Mutating a nanobody against a TfoX N-terminal domain protein

The target is a TfoX N-terminal domain-containing protein from Pseudomonadota: MAAADSFHEYVKELFAGVGPVQIKRMFGGAGGYADGVMFLLLGNETIHIKVDDALKLELREEGSGPFAWTPQGGPRAGETIDLGYWRLPDSALDDPDEAAIWGRKALAVARAKAAGRPKKPARARAVKQKSSATSKTTKKNKR

The starting binder is a nanobody (VHH) of 113 residues: EVQLVESGGGVVQPGGSLRLSCVASRIISSRGTRAWYRQTPGNQRDWLATIVAKRYKNYADSVKGRFTVSRDNAKNTVYLQMNSLRPEDTALYYCRDIYGDYWGQGTLVTVSS

Co-folded model of the target and the binder:
């Protein structure tokens, strides 16, 4: 969509100080990646960044808060799920230098979490899963 | 508790202009994503324009070139400048904060034919 493409270009420009950012579309939004590591969660023209407990404390002081998702169906329907992403601070939305500072912190968190989890052998699993995993509830992407 | 208040609606002739305002309470981000919608009786709300900070603006095709969204961060206010108004622009106009999913109560715009 033209609207989503222009927002994604704004995001790439905003976070240029982190390095090249790739956007991958997903249900209800998009992910922002640096070097294959997702550190941004993009919604309906919204920006959230990957957090750990320490970064949450910094963000809370900036008036930020979590992105919380409530599935509409499936085994967890009606349950609010913390996806581990918090709002980019308000002041950073007009300031690429500040956005880069927060973006680098989020990327470091995302890299640490990826390094702490052994990578599954995706090739072996992909072959065995010919019967589909059922796509579950997505966050509604309304403007 | 009211988080967003729209104002500036009224009656205007075709070809006229109006400027709508959306004032937000302090709990709503002054640079965050704000959007304008409109609604006619019996229909869903139609998206018109979105602003993120001061740099990103996006418009529905039906209003592009005629409507302009802008903001004054110090007043926590977003504006919709509506030019070249047409009878089909007659509607109840709403402001929405996307992050918090707050809506105002709306301001009525009537464009008499």
């Amino acid at each position: 969509m033209a609207a989503a493409d222009s927002f994604h270009e704004y995001v790439k420009e905003l976070f240029a100080g982190v390095g090249p950012v790739q956007i991958k579309r997903m249900f209800g939004g998009a992910g922002g990646y640096a070097d294959g590591v997702m550190f941004l969660l993009l919604g309906n023209e919204t920006i959230h960044i990957k957090v750990d407990d320490a970064l949450k404390l910094e963000l809370r002081e900036e008036g930020s808060g979590p992105f919380a998702w409530t599935p509409q169906g499936g085994p967890r329907a009606g349950e609010t799920i913390d996806l581990g992403y918090w709002r980019l601070p308000d002041s950073a939305l007009d300031d690429p230098d500040e956005a880069a500072i927060w973006g680098r912190k989020a990327l470091a968190v995302a890299r640490a979490k990826a390094a702490g989890r052994p990578k599954k052998p995706a090739r072996a699993r992909a072959v065995k899963q010919k019967s589909s995993a059922t796509s579950k509830t997505t966050k509604k992407n309304k403007r | 508790e009211v988080q967003l208040v729209e104002s500036g609606g009224g009656v205007v002739q075709p070809g006229g202009s109006l400027r709508l305002s959306c004032v937000a309470s302090r709990i709503i981000s002054s640079r965050g994503t704000r959007a304008w919608y409109r609604q006619t009786p019996g229909n869903q709300r139609d998206w018109l324009a979105t602003i993120v900070a001061k740099r990103y603006k996006n418009y529905a095709d039906s209003v592009k070139g005629r409507f302009t969204v802008s903001r004054d961060n110090a007043k926590n206010t977003v504006y919709l400048q509506m030019n070249s108004l047409r009878p089909e622009d007659t509607a109840l106009y709403y402001c929405r904060d996307i992050y918090g999913d707050y809506w105002g109560q709306g301001t009525l715009v009537t464009v008499s034919s």

Residues are numbered sequentially along each chain, not by an antibody scheme. All structures and binding effects here are model predictions, so experiments might show something different.

The site on the target includes helix residues Ser6, Phe7 and Tyr10, loop residues Asn44 and Glu45, and strand residues Thr46, His48 and Arg87, along with Leu93 and the acidic pair Asp90 and Asp94. At the start, the binder's CDR1 loop mainly faces the acidic pair, CDR2 spans from Tyr10 and Glu45 to Leu93 and Asp94, and CDR3 meets Asn44 and the strands. Each trial mutates the best design so far, called the reference, and is compared with it.

1. The first trial puts histidine in place of Arg31 in CDR1. The arginine forms salt bridges with the target's Asp90 and Asp94, and also meets Asp90 through packing and a backbone hydrogen bond. Swapping in histidine is predicted to leave a far weaker binder. Only the backbone bond survives, and the binder's Ser30 loses its hydrogen bond to Asp90. Histidine is shorter and mostly uncharged, so it probably cannot serve the acidic pair as arginine does.

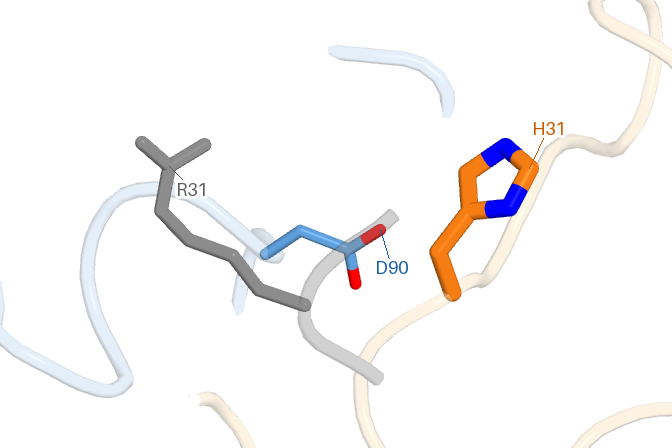
Histidine (orange) in place of Arg31 (gray, overlaid on the new pose), with the target's Asp90 in blue. In every panel, a dashed line is a polar contact in that particular model; only those that persist from model to model count as bonds in the text.

2. Glutamate goes in place of Arg31, the salt-bridge partner of the target's Asp90 and Asp94. If you make this mutation, predicted binding drops steeply. The binder no longer settles into a reliable pose, plausibly because a negative side chain is repelled by the aspartates.

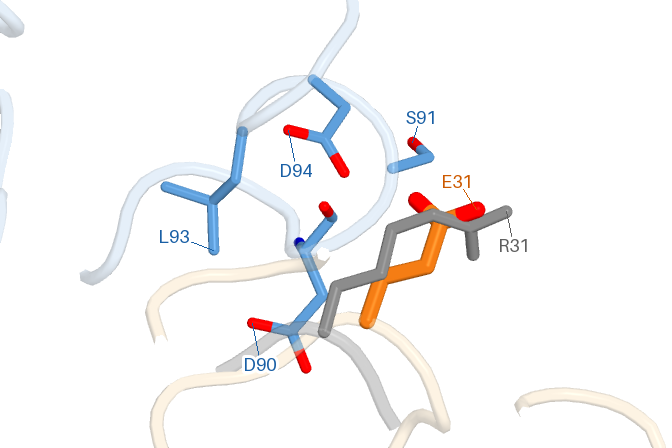
Glutamate in place of Arg31, with the target's Asp90, Ser91, Leu93 and Asp94.

3. Leucine in place of Arg31 offers the same acidic pair a nonpolar side chain. Put simply, the binder is expected to stick less tightly. Leucine rests against the target's Asp90, but the salt bridges vanish, as do hydrogen bonds from binder positions 30, 31 and 32. Lost charge pairing may again contribute, though the contacts do not explain why leucine costs less than histidine.

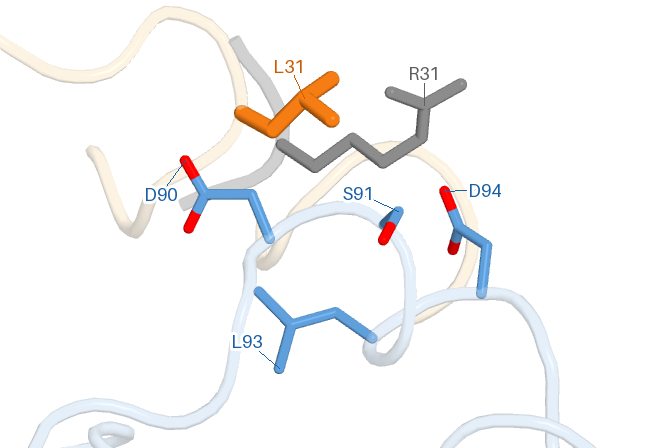
Leucine in place of Arg31, with the target's Asp90, Ser91, Leu93 and Asp94.

4. In CDR3, asparagine goes in place of Tyr99, which lies across the target's Thr46, His48 and Arg87 and hydrogen-bonds to the backbone of Ile47. If tested, this variant is predicted to come out far behind the reference. Asparagine reaches only Arg87, suggesting that a small amide cannot cover the surface that the ring does.

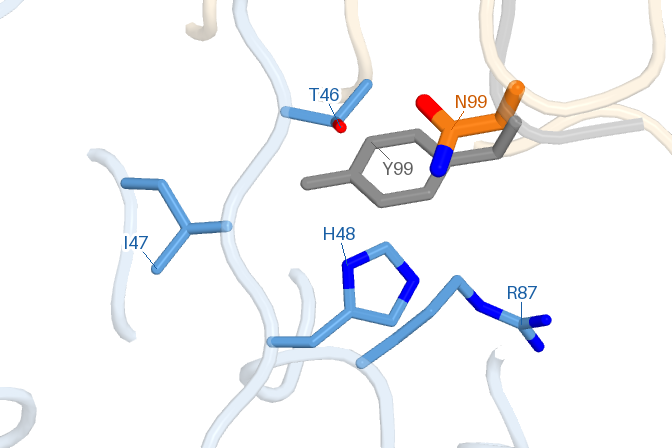
Asparagine in place of Tyr99, with the target's Thr46, Ile47, His48 and Arg87.

5. Next comes leucine in place of Arg96, a CDR3 residue with no consistent target contact. In this variant, modelled recognition of the target is much poorer than in the reference, and no dependable pose emerges. The contacts offer no explanation, although the arginine might help hold CDR3 in shape.

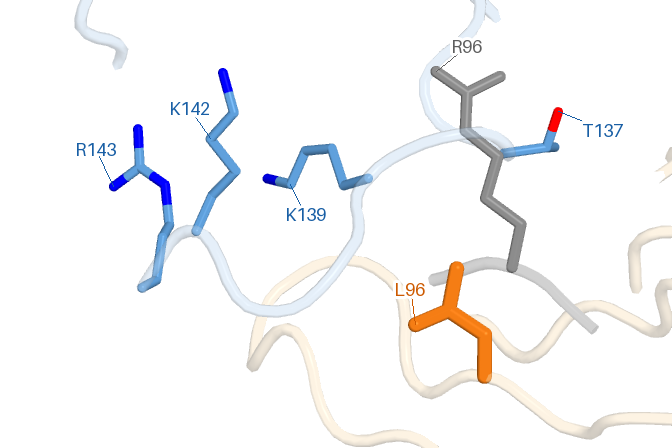
Leucine in place of Arg96, with the target's Thr137, Lys139, Lys142 and Arg143.

6. Tryptophan goes in place of Gly32 in CDR1, whose backbone hydrogen-bonds to the target's Asp90. The swap is predicted to leave a much weaker binder, and its placement on the target becomes uncertain. There may be no room for so large a ring, or the loop may need a backbone shape that glycine adopts easily.

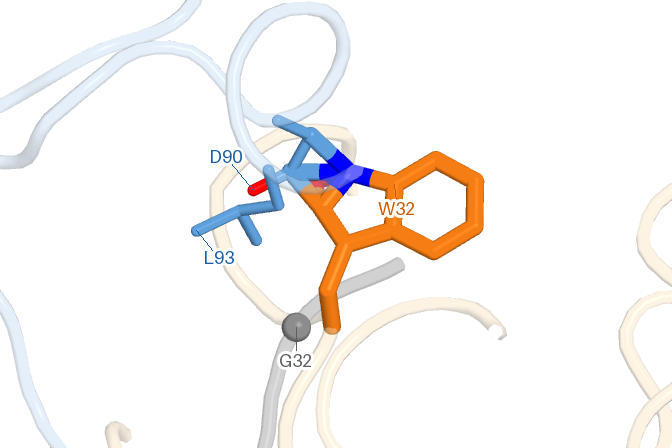
Tryptophan in place of Gly32, with the target's Asp90 and Leu93.

7. This trial puts methionine in place of Ile98, a CDR3 residue resting on the target's Asn44 and Thr46. With this mutation, computed binding goes up, and the variant becomes the reference. Methionine touches only Asn44, so added contacts do not account for the gain. An unbranched, flexible side chain may simply fit more comfortably beside this target loop.

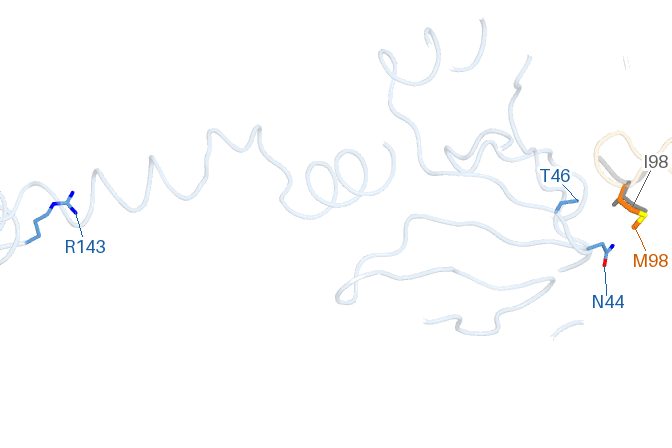
Methionine in place of Ile98, with the target's Asn44, Thr46 and Arg143.

8. Glutamate goes in place of the binder's Tyr99, which still covers the target's Thr46, His48 and Arg87 and bonds to the Ile47 backbone. In short, the binder is predicted to hold on far less tightly. Glutamate touches Thr46 and Arg87 but loses His48 and Ile47, while the binder's Ser30 and Arg55 gain contacts elsewhere. No salt bridge to Arg87 appears, so an opposite charge seems a poor substitute for the ring.

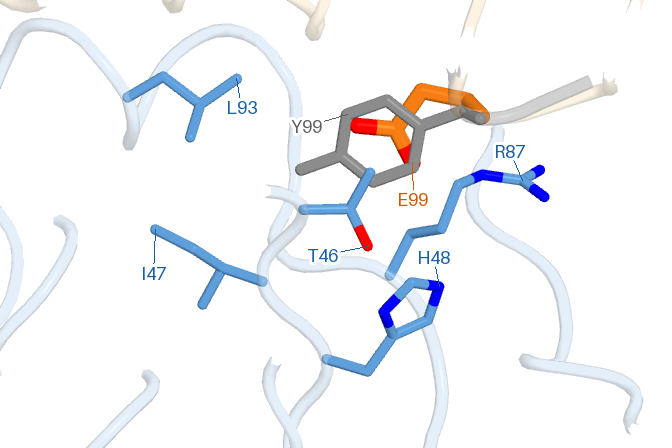
Glutamate in place of Tyr99, with the target's Thr46, Ile47, His48 and Arg87.

9. In CDR1, glutamate goes in place of Thr33, which sits against the target's Glu45 and hydrogen-bonds to its backbone. In a test, this variant would be expected to fall far behind the reference. It has no well-defined pose, and a likely reason is that a longer, negative side chain both crowds and repels Glu45.

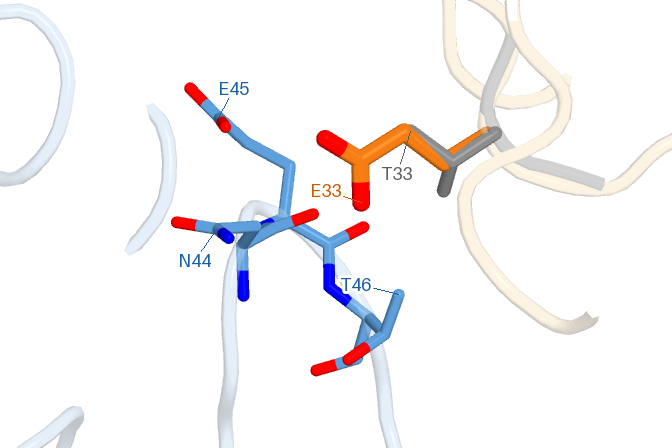
Glutamate in place of Thr33, overlaid on the reference pose, with the target's Asn44, Glu45 and Thr46.

10. Two binder mutations come together: tyrosine in place of Ser29 and phenylalanine in place of Tyr99. Ser29 hydrogen-bonds to the target's Asp90, while Tyr99 meets its Thr46, Ile47, His48 and Arg87. In this variant, predicted recognition is far poorer than in the reference. Tyr29 leaves Asp90 to lean on and hydrogen-bond with Arg87, and the binder's Ser30 gains a backbone bond to Asp90. Phe99 keeps His48 and Arg87 but loses Thr46 and the Ile47 bond. The missing hydroxyl may matter, but the cost cannot be assigned to either mutation alone.

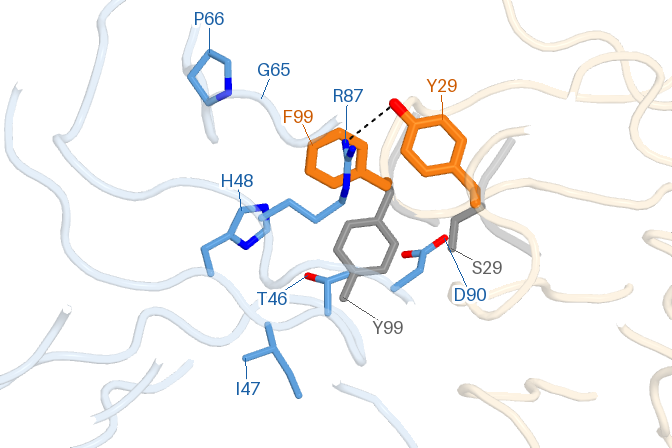
Tyrosine in place of Ser29 and phenylalanine in place of Tyr99, with target residues including Thr46, Ile47, His48, Arg87 and Asp90.

11. Lysine goes in place of Ser30 in CDR1, and asparagine in place of Asp101 in CDR3. Ser30 hydrogen-bonds to the target's Asp90, whereas Asp101 has no lasting contact. Swapping in both is predicted to give a stronger binder, and both join Met98 in the reference. Lys30 bonds to Asp90 through its backbone, with no salt bridge, and Asn101 remains without a steady partner. Each mutation makes the binder more positive, which may suit this acidic site, but their separate effects are unknown.

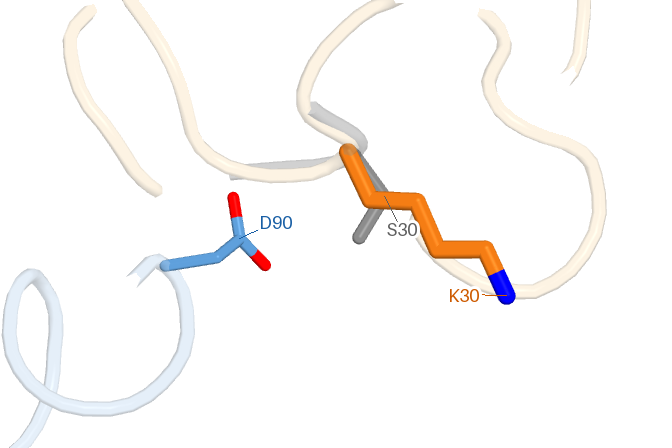
Lysine in place of Ser30, with the target's Asp90.

12. In CDR2, methionine goes in place of Lys57, which makes no regular contact with the target. If you make this mutation, predicted binding stays about where it is, and the reference keeps lysine. Methionine finds no partner either. Losing a positive charge here costs little, which suggests that any benefit of charge depends on where it sits.

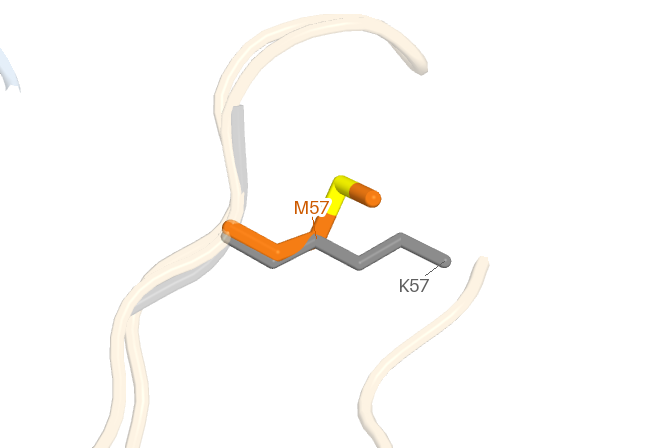
Methionine in place of Lys57, with no target residue near enough to draw.

13. Aspartate goes in place of Val52, a CDR2 residue nestled against the target's Tyr10. Put simply, the modelled binder sticks far less tightly, and no trustworthy pose is found. Burying a carboxylate beside an aromatic ring, near the target's Glu45, is probably costly.

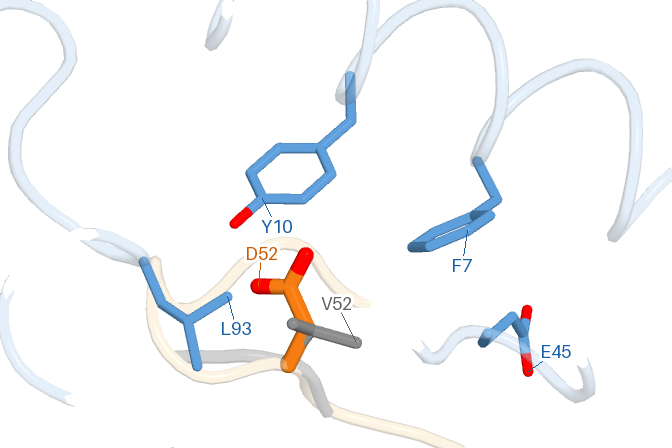
Aspartate in place of Val52, overlaid on the reference pose, with the target's Phe7, Tyr10, Glu45 and Leu93.

14. Asparagine goes in place of the binder's Met98, which leans on the target's Asn44. If tested, this variant is expected to come out ahead, and it becomes the reference. Asn98 hydrogen-bonds to the backbone of Asn44, and the binder's Thr50 gains a hydrogen bond to the target's Glu45. Meanwhile, the binder's Tyr56 loses its bond to the target's Ala3 and its packing against Glu45, and Tyr99 loses its bond to the target's Ile47. A short polar side chain seems to suit this loop well enough to outweigh those losses.

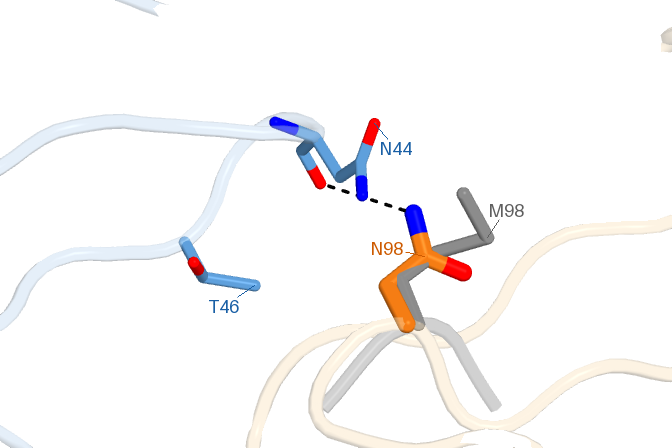
Asparagine in place of Met98, with the target's Asn44 and Thr46.

15. In CDR2, valine goes in place of Thr50, which both touches and hydrogen-bonds to the target's Glu45. In the valine variant, computed recognition about equals that of the reference, so threonine stays. Valine has a similar shape and keeps the packing without the bond. The bond therefore appears to add little, perhaps because water can satisfy the same groups.

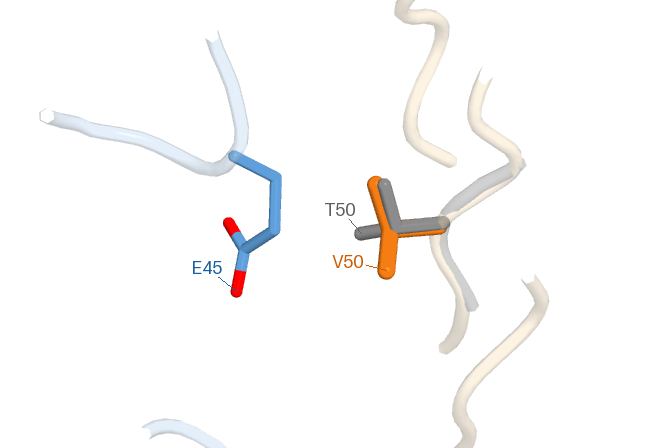
Valine in place of Thr50, with the target's Glu45.

16. Arginine goes in place of the binder's Val52, which now contacts the target's Leu93 as well as Tyr10. Swapping in arginine is predicted to leave a far weaker binder, with no settled pose. Since aspartate also fares badly here, this spot probably calls for a compact nonpolar side chain rather than a charge of either sign.

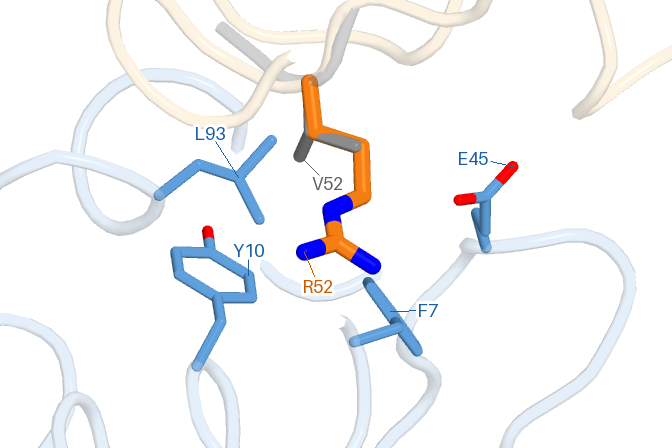
Arginine in place of Val52, overlaid on the reference pose, with the target's Phe7, Tyr10, Glu45 and Leu93.

17. The binder takes serine in place of Lys30 and phenylalanine in place of Tyr56. Lys30 only grazes the target's Glu62 and Asp90. Tyr56, in CDR2, lies against the target's Ser6, Phe7 and Tyr10 and hydrogen-bonds to Ser6, Glu45 and the Phe7 backbone. If you make both mutations, predicted binding goes down. Ser30 has no stable contact, and Phe56 keeps the packing but none of the bonds. Elsewhere, the binder's Thr50 loses its bond to Glu45, while its Ser29, Arg31 and Tyr99 regain earlier contacts. The lost hydroxyl is a plausible cause, but removing the lysine may also contribute.

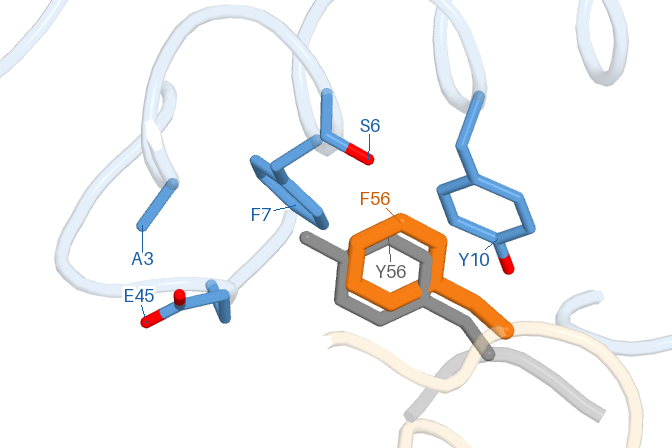
Phenylalanine in place of Tyr56, with the target's Ala3, Ser6, Phe7, Tyr10 and Glu45.

18. The binder takes tyrosine in place of Arg31 and serine in place of Tyr56. Arg31 now lies against the target's Arg87 despite their like charges, and Tyr56 engages the target's Ser6, Phe7, Tyr10 and Glu45. In short, the pair is predicted to make the binder stick far less tightly, and its pose cannot be pinned down. Serine probably leaves a gap against the helix, while other replacements of Arg31 were costly in the starting design, so either mutation or both could be responsible.

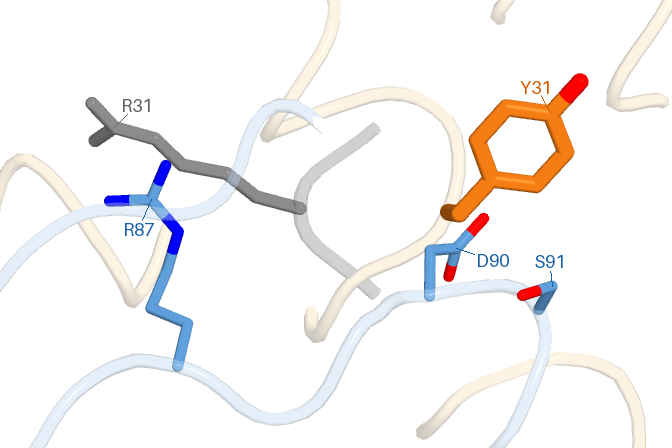
Tyrosine in place of Arg31, overlaid on the reference pose, with the target's Arg87, Asp90 and Ser91.

The best design overall is the one from trial 14: EVQLVESGGGVVQPGGSLRLSCVASRIISKRGTRAWYRQTPGNQRDWLATIVAKRYKNYADSVKGRFTVSRDNAKNTVYLQMNSLRPEDTALYYCRDNYGNYWGQGTLVTVSS

It carries lysine in place of Ser30, asparagine in place of Ile98 and asparagine in place of Asp101. It is predicted to bind far better than the starting design, and its interface is modelled with confidence.

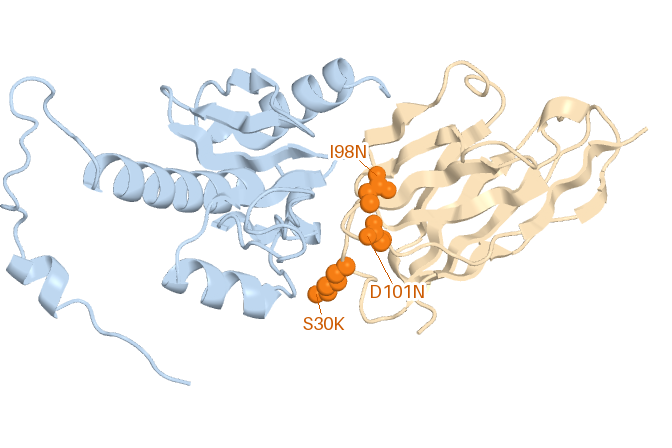
The final complex, with the target in pale blue, the binder in pale orange and the side chains that differ from the start as orange spheres.

For this target, the predictions favor tyrosines at binder positions 56 and 99, the first against the target's Ser6, Phe7, Tyr10 and Glu45, and the second across its Thr46, His48 and Arg87. The evidence for position 56, and for either hydroxyl, comes only from paired mutations. They also favor compact, nonpolar valine at 52, against the target's Tyr10 and Leu93, and a short hydrogen-bonding asparagine at 98, beside its Asn44. Position 50 accepts threonine or valine, and 57 accepts lysine or methionine.

In CDR1, the predictions favor keeping Arg31, Gly32 and Thr33, although Arg31 lacks its original salt bridges in the final model, which leaves its role there less clear. The binder's Lys30 and Asn101 are favored as a pair. The changes predicted to be worth avoiding are acidic side chains at 31, 33 and 99, a charge of either sign at 52, a bulky ring at 32, loss of the ring at 99, and leucine at 96, where the arginine seems to matter even without a steady target contact.